Biochemist: The target is an addiction module antidote protein from Gammaproteobacteria: MTDKLIPFDIVDYLDSEEAIAEYLSQVQAEGDPDELQRALIYVAKAREILRAKSERSSLDIKPAE

The starting binder is this antibody Fv: VH: QVQLVQSGAEVKKPGASVKVSCKASGYSFKFNFINWMRQAPGQGLEWMGWIRPIARETKYADKFQGRVTFTLDTSISTAYMELSRLRSDDTAVYYCARSTITGSRPFRYWGQGTLVTVSS VL: DVVMTQSPLSLPVTLGQPASISCRSSQSLLYSDGNNYLHWYLQKPGQSPQLLIYKASRRFSGVPDRFSGSGSGTDFTLKISRVEAEDVGVYYCMQSLQEPYTFGQGTKLEIK

Predicted complex (target, then binder):
């Protein structure tokens, strides 16, 4: 079975702002506008996941009295 | 300033193995594919497969499945290609090349090539 | 496997004249994103291949504007508007739509 151009699971590896910055720096260096637009979509998804994880983690932590 | 530097030429006998290195600099090693190609003397280019450092995932062209192994040493940003059970028709220049992880997959930067000669 | 067929295989050209190289694929290279995953490389004598054109028509950084790519689906063309001495070498098309990635046979461009 041949592979497809379906996006990789890259969003799963963009698990911090540092990873996102490293990824974006590389995509920008490639100089392809289509690739940059796609990468910005992935970064937006990754940031939503990061925000959701932070919010869930905060709800799981009981306040100290 | 992207650079791929390969190990030097090798002379091998039939039945042996060869391991070619490809050291990357000037970019994030983990966010790219490293592709391996070969070119027999006077012939065209042939894709052997890729390794995806971030997922530690490999794909081998069917022709080489079972004889080729791609590995990494991320501490020194180096990819390796090992080809076993060498035959005289494995004599070729072996190239590593970088492609993007976003699916565009042109080989933008190539190593200088490593000549592997298999002769008795 | 996607078979890539180039023509001509040998292309002698007079300096300053145009050149054209054809590449045909056995399957469409047009993806749902509207791009054709067809790329052109030049291998100058004694050198590694270098990227010229990607996604059928986009010039890679530093490639002179005398090089242009066109085509869609299964038929693609690389054109050089005015051949210069430094353009000598073997030109390859390659598809990256599906694995295994496959190259055309090469077109050797020579100055006659």
């Amino acid at each position: 079975m041949t592979d497809k151009l379906i996006p990789f699971d890259i969003v799963d590896y963009l698990d911090s702002e540092e990873a996102i910055a490293e990824y974006l720096s590389q995509v920008q260096a490639e100089g392809d506008p289509d690739e940059l637009q796609r990468a910005l979509i992935y970064v937006a998804k990754a940031r939503e996941i990061l925000r959701a994880k932070s919010e869930r983690s905060s709800l799981d932590i009981k306040p100290a009295e | 300033q992207v650079q791929l530097v390969q190990s030097g030429a090798e002379v091998k006998k039939p039945g042996a193995s060869v391991k070619v290195s490809c050291k990357a600099s000037g970019y994030s090693f983990k966010f790219n594919f490293i592709n391996w190609m070969r070119q027999a003397p006077g012939q065209g280019l042939e894709w052997m497969g890729w390794i995806r450092p971030i997922a530690r995932e490999t794909k081998y062209a069917d022709k080489f499945q079972g004889r080729v192994t791609f590995t990494l040493d991320t501490s020194i940003s180096t990819a390796y290609m090992e080809l076993s059970r060498l035959r005289s028709d494995d004599t070729a220049v072996y190239y590593c090349a970088r492609s993007t992880i976003t699916g565009s997959r042109p080989f933008r930067y190539w190593g200088q090539g490593t000549l592997v000669t298999v002769s008795s | 496997d996607v078979v890539m067929t180039q023509s001509p295989l040998s292309l002698p050209v007079t300096l300053g004249q145009p050149a054209s190289i054809s590449c045909r694929s056995s399957q469409s290279l047009l993806y749902s994103d509207g791009n054709n995953y067809l790329h052109w490389y030049l291998q100058k004598p004694g050198q590694s291949p270098q990227l010229l054109i990607y996604k059928a028509s986009r010039r890679f950084s530093g490639v002179p504007d005398r090089f242009s790519g066109s085509g869609s689906g299964t038929d693609f063309t690389l054109k050089i508007s005015r051949v210069e001495a430094e353009d000598v070498g073997v030109y390859y098309c390659m598809q990256s739509l599906q694995e295994p990635y496959t190259f055309g046979q090469g077109t050797k461009l020579e100055i006659k």

What does the site look like?

Structural biologist: It has a hydrophobic patch, including L5, F8, I10, Y13 and Y23, and an acidic stretch, including E22, E30, D32, D34 and E35, followed by R38. Unprefixed residues are the target's, while H: and L: mark the antibody's heavy and light chains, each numbered sequentially. Every structure and binding outcome here is predicted, and nothing is measured.

Biochemist: What happens in the first trial, H:A55L/H:G103K?

Structural biologist: It is predicted to bind worse. H:A55 in CDR-H2 rests against Y13, and H:G103 in CDR-H3 grazes L5 and E35. The variant cannot be placed reliably, so contacts cannot tell us which mutation is responsible.

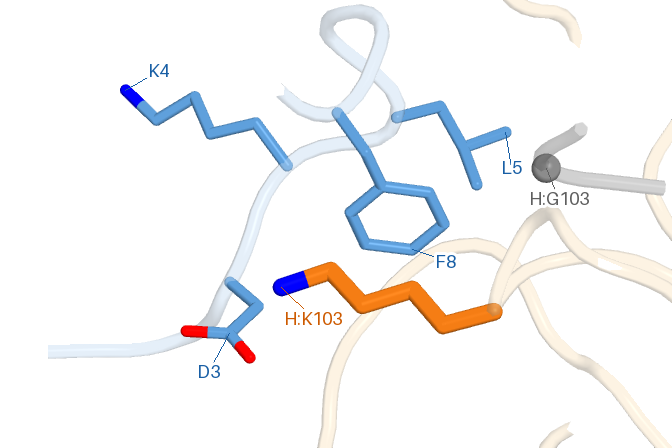
H:G103K is overlaid on the earlier pose near K4, L5 and F8, with the old residue gray, the new orange and the target's residues blue. These views use one predicted model apiece and draw its polar contacts as dashes; some don't hold up in repeat predictions, and the text doesn't count them.

Biochemist: And H:F31N/H:N32S, in CDR-H1?

Structural biologist: The modelled interaction gets weaker. H:F31 nestles among I10, L14, E22 and Y23, and H:N32 hydrogen-bonds to Q26. Losing an aromatic ring from that largely hydrophobic spot is a plausible cause, but both residues change and the new pose is uncertain.

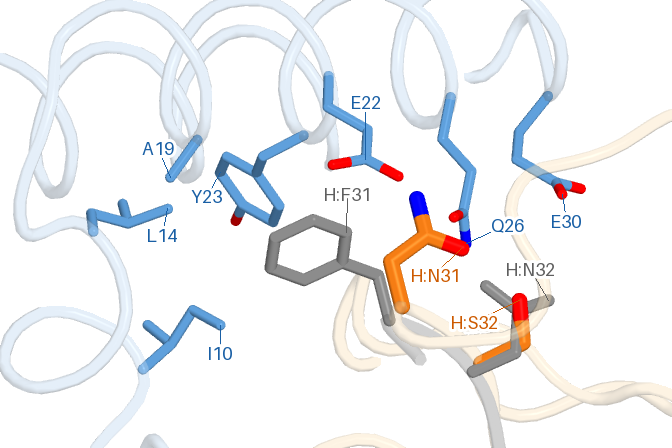
H:F31N/H:N32S is overlaid on the earlier pose beside I10, L14, E22, Y23 and Q26.

Biochemist: What about H:G103F/H:R108G?

Structural biologist: Predicted binding stays about the same. In CDR-H3, H:F103 reaches F8, while removing H:R108 gives up salt bridges to E30 and D32. The pose shifts too, drawing H:F31 off I10 and Y23, so gains and losses may cancel.

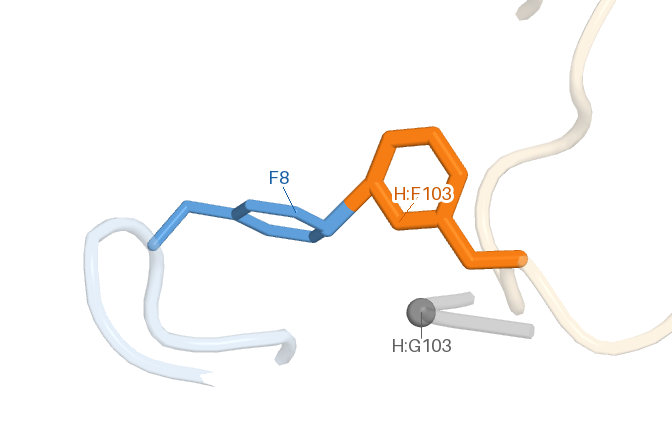
H:G103F appears beside F8, with the old binder overlaid on the new pose.

Biochemist: How does H:S28G/H:R52K fare?

Structural biologist: It is predicted to be harmless, with no gain. CDR-H1 loses the hydrogen bond from H:S28 to E22, while H:52 in CDR-H2 trades packing against F8 for a salt bridge with D9.

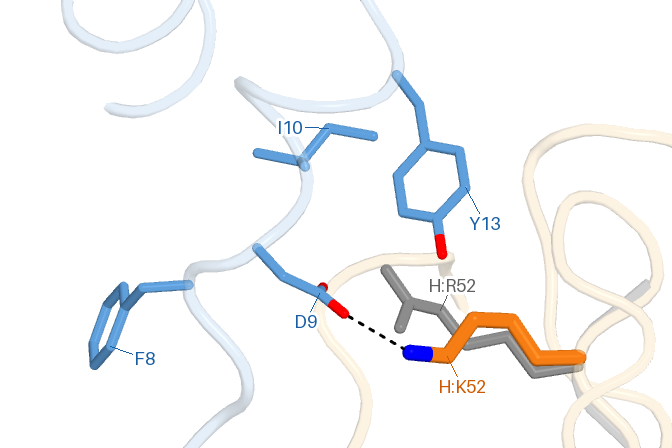
H:R52K is shown with F8, D9, I10 and Y13.

Biochemist: And L:Y54R/L:E99H, in the light chain?

Structural biologist: The modelled interaction hardly changes. Framework residue L:Y54 lies against D32, and arginine adds a salt bridge there, but elsewhere H:F33 slips off F8. Neither residue at L:99 in CDR-L3 touches the target consistently. The starting antibody remains the best design so far.

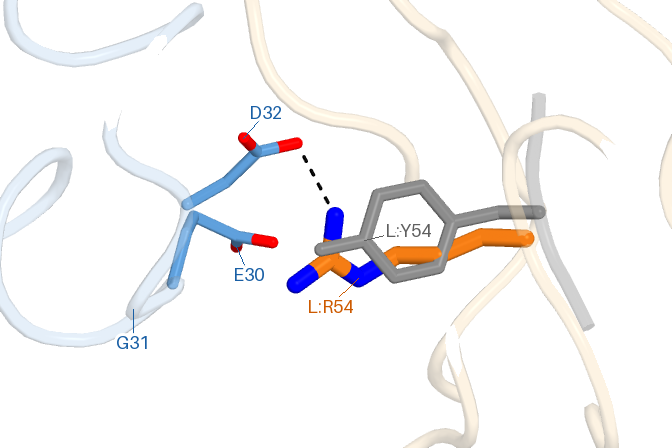
L:Y54R is shown beside E30, G31 and D32.

Biochemist: What does H:K30R/H:G103N do?

Structural biologist: It is predicted to bind far better, and both mutations carry forward. H:K30 in CDR-H1 pairs with E22, whereas arginine's broad guanidinium group reaches both E18 and E22. H:N103 settles against L5, which glycine only brushes. These gains seem to outweigh losses such as the H:T102 hydrogen bond to E35, though this trial cannot divide the credit.

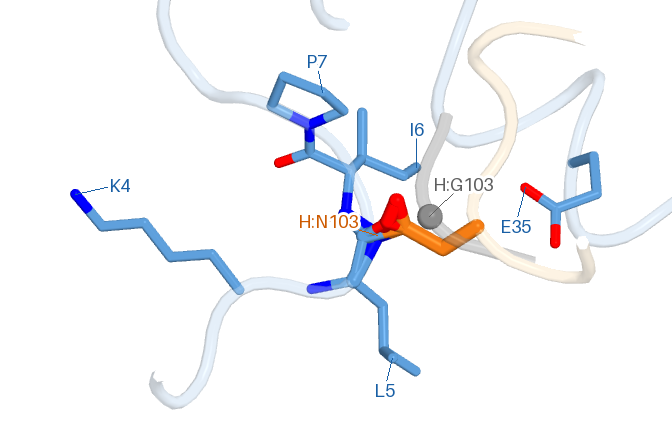
H:G103N is shown among K4, L5, I6, P7 and E35.

Biochemist: From there, what about H:R52V/L:N35K?

Structural biologist: The modelled interaction gets stronger, making this the best design so far. H:R52, which now pairs with D9, gives way to a valine against F8, and H:W50 and H:A55 gain contact with P7 and F8 respectively. In CDR-L1, lysine turns the L:N35 hydrogen bond to D34 into a salt bridge. Closer hydrophobic packing, the new charge pair or both could be responsible.

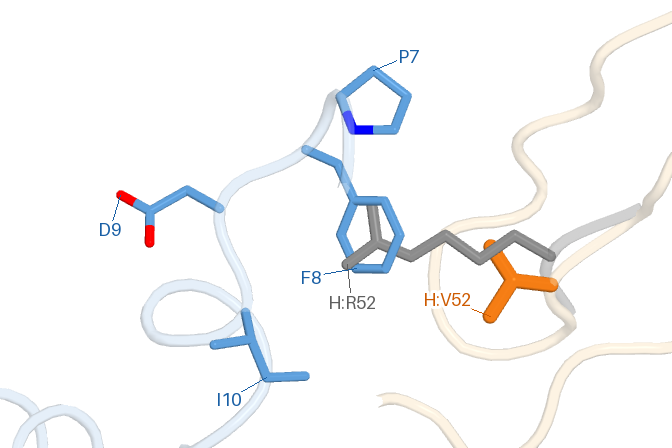
H:R52V is shown with P7, F8, D9 and I10.

Biochemist: How does that design respond to H:S28N/L:D33E?

Structural biologist: The pair is predicted to be harmful. H:S28 fits against E22 and Q26, hydrogen-bonding to both, while asparagine retains only the backbone bond to Q26. In CDR-L1, either acid at L:33 pairs with R38. Losing serine's contacts may be the cause, but glycine at H:28 is tolerated in the starting antibody, where serine does less, and neither mutation is isolated.

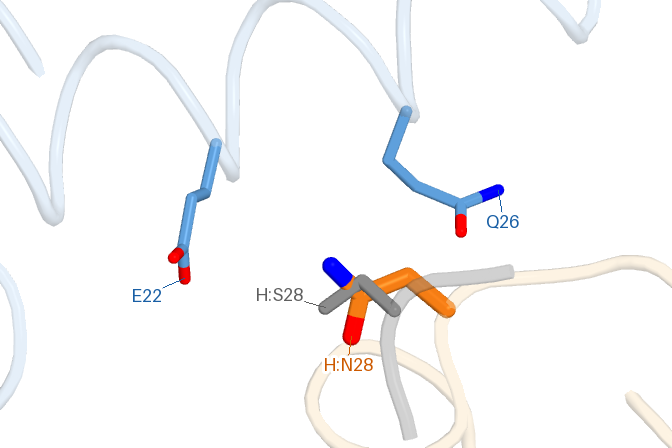
H:S28N is shown beside E22 and Q26.

Biochemist: And H:S28R/L:R58S?

Structural biologist: That variant is predicted to bind far worse. H:R28 forms a salt bridge with E22 but loses serine's hydrogen bonds, and H:R30 no longer lies snugly against E22. In CDR-L2, replacing L:R58 removes salt bridges to D32 and D34. The new charge pair apparently cannot make up for these losses.

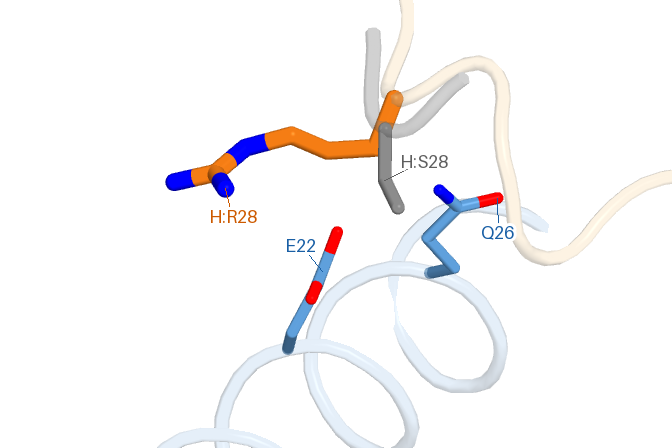
H:S28R is shown beside E22 and Q26.

Biochemist: What comes of H:N103G/L:R58K?

Structural biologist: Predicted binding is essentially unchanged, so neither mutation is kept. Glycine loses asparagine's packing against L5 and R38 but preserves the backbone hydrogen bond to E35. L:K58 still pairs with D32 and D34, suggesting that either positive side chain serves.

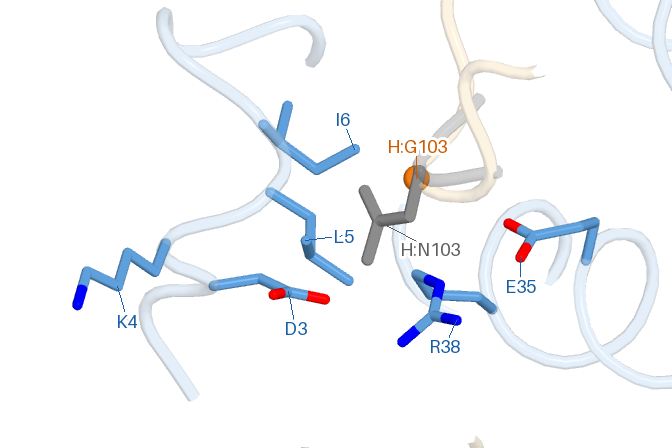
H:N103G is shown with L5, E35 and R38.

Biochemist: How does H:N32Q/H:S104T fare?

Structural biologist: The modelled interaction gets weaker. The longer glutamine at H:32 loses the hydrogen bond to Q26. In CDR-H3, H:S104 hydrogen-bonds to E30 and, through its backbone, to E35, whereas threonine bonds to the backbone of L5 instead. Each mutation adds just one carbon, which suggests that at least one of these polar contacts needs a precise fit.

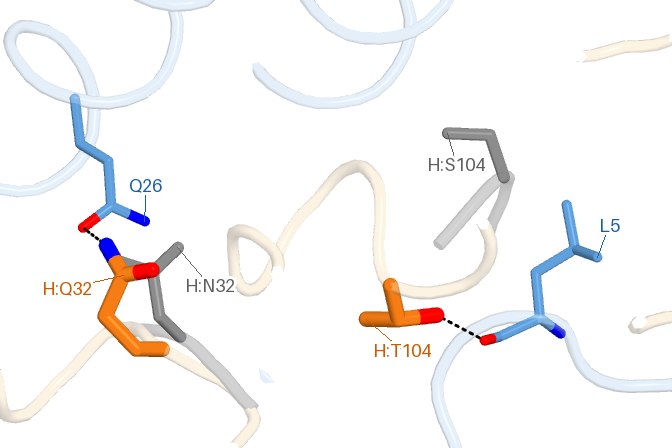
H:N32Q/H:S104T appears with L5 and Q26, with the old binder overlaid on the new pose.

Biochemist: What about H:V52L/H:N103G?

Structural biologist: It is predicted to be harmless, and the best design so far stands. Leucine covers F8 as valine does, and H:G103 again holds E35 through its backbone. The asparagine side chain looks dispensable here.

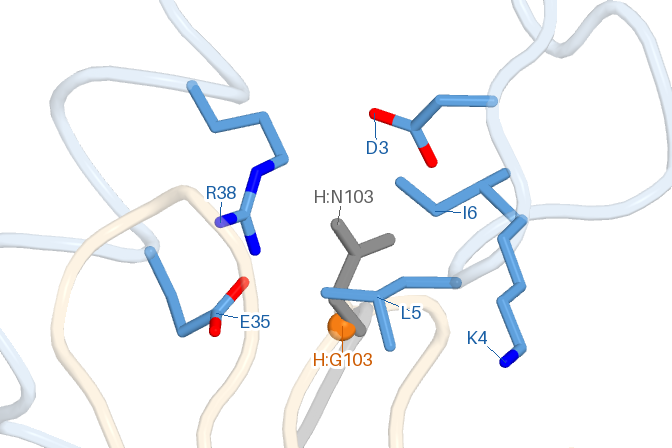
H:N103G is shown near L5, I6, E35 and R38.

Biochemist: And H:N103G/H:R105G?

Structural biologist: The modelled interaction stays about level, and neither mutation carries forward. H:G103 now only skims L5, I6 and E35, and CDR-H3 also loses the hydrogen bond from H:R105 to the backbone of L5. Meanwhile H:S104 moves against L5 and H:R30 regains a salt bridge with E18, which may compensate.

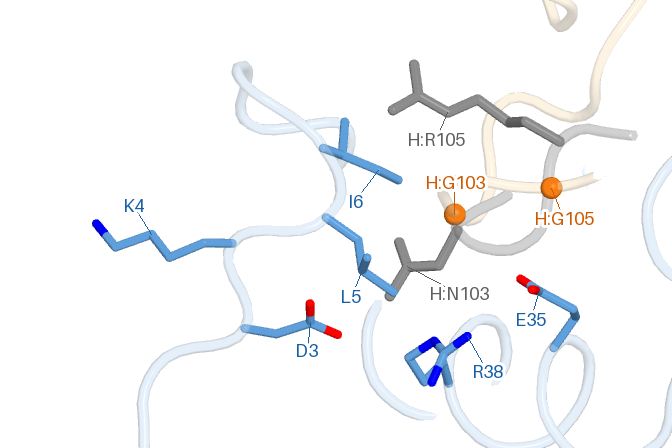
H:N103G/H:R105G is shown with L5, I6, E35 and R38.

Biochemist: What does H:R105V/L:Y54K do?

Structural biologist: It is predicted to bind about equally well, so it is not kept. Valine gives up the bond to the L5 backbone and rests against D32, while L:54 exchanges packing against D32 for a salt bridge with it. New polar contacts elsewhere, including L:K55 with D34, may offset lost packing against V27 and L5.

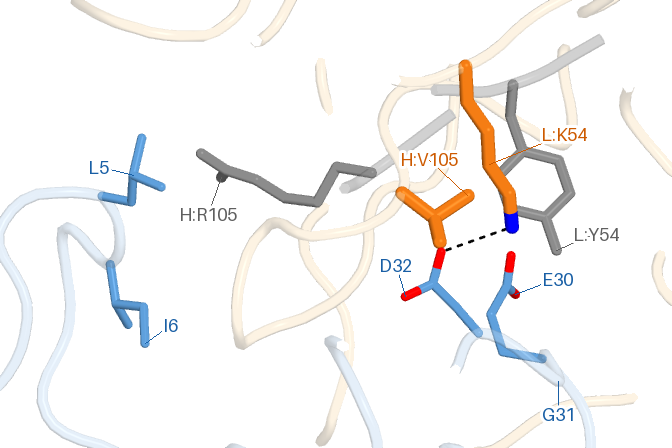
H:R105V/L:Y54K is shown with L5, I6, E30, G31 and D32.

Biochemist: What about H:R98K/H:R108N?

Structural biologist: The modelled interaction gets far stronger, and both CDR-H3 mutations are kept. H:R98 hydrogen-bonds to Q26 and H:R108 lies against E30, yet neither replacement makes lasting contact with the target. The only gain is the restored salt bridge from H:R30 to E18, which also appears with H:N103G/H:R105G without any overall benefit. The contacts therefore do not explain so large a change.

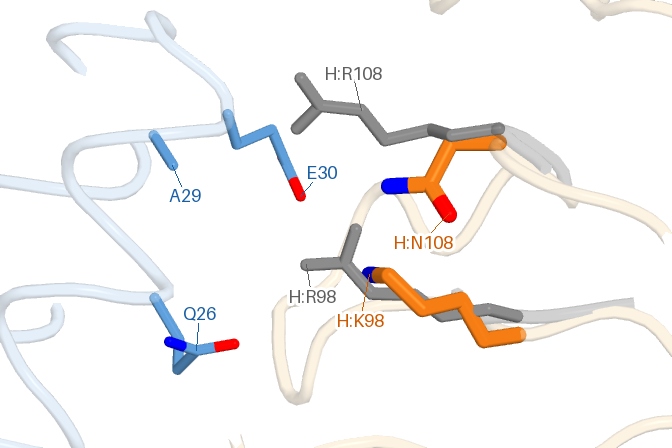
H:R98K/H:R108N is shown near Q26, A29 and E30.

Biochemist: Which design is best overall?

Structural biologist: The one carrying H:K30R/H:R52V/H:R98K/H:G103N/H:R108N/L:N35K, which is predicted to bind far better than the starting antibody: VH: QVQLVQSGAEVKKPGASVKVSCKASGYSFRFNFINWMRQAPGQGLEWMGWIVPIARETKYADKFQGRVTFTLDTSISTAYMELSRLRSDDTAVYYCAKSTITNSRPFNYWGQGTLVTVSS VL: DVVMTQSPLSLPVTLGQPASISCRSSQSLLYSDGKNYLHWYLQKPGQSPQLLIYKASRRFSGVPDRFSGSGSGTDFTLKISRVEAEDVGVYYCMQSLQEPYTFGQGTKLEIK

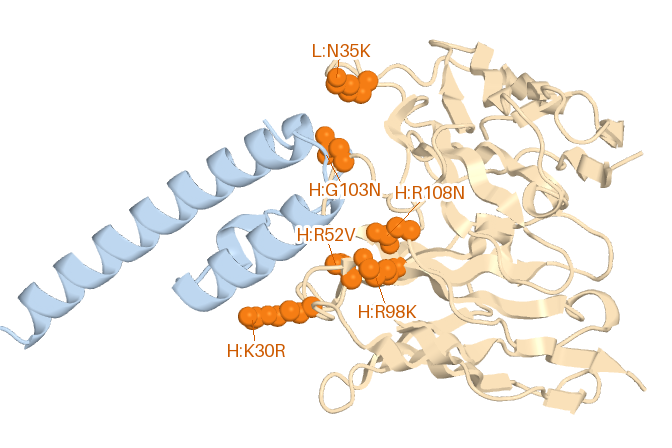
The whole final complex is shown with the target pale blue, the binder pale orange and the side chains that differ from the start as orange spheres.

Biochemist: So what does this target want from a binder?

Structural biologist: The predictions favor nonpolar side chains over its hydrophobic patch: an aromatic H:F31 among I10, L14 and Y23, valine or leucine at H:52 against F8, and H:I101 against I6, F8 and I10. Along the acidic stretch they favor well-placed positive charges, with arginine at H:30 for E18 and E22, lysine at L:35 for D34, and arginine or lysine at L:58 beside L:K55 for D32. Small polar residues at H:28, H:32 and H:104 supply hydrogen bonds to E22, Q26, E30 and E35.

Positive charge is not favored everywhere, since lysine at H:98 with asparagine at H:108 is predicted to do far better than two arginines, and variants with a new salt bridge at L:54 bring no gain. Because every mutation comes paired, each single assignment is an inference. With that caution, the predictions favor avoiding larger residues at H:28, H:32 and H:104, the bulkier H:A55L/H:G103K pair, a small polar residue at H:31, and loss of the positive charge at L:58.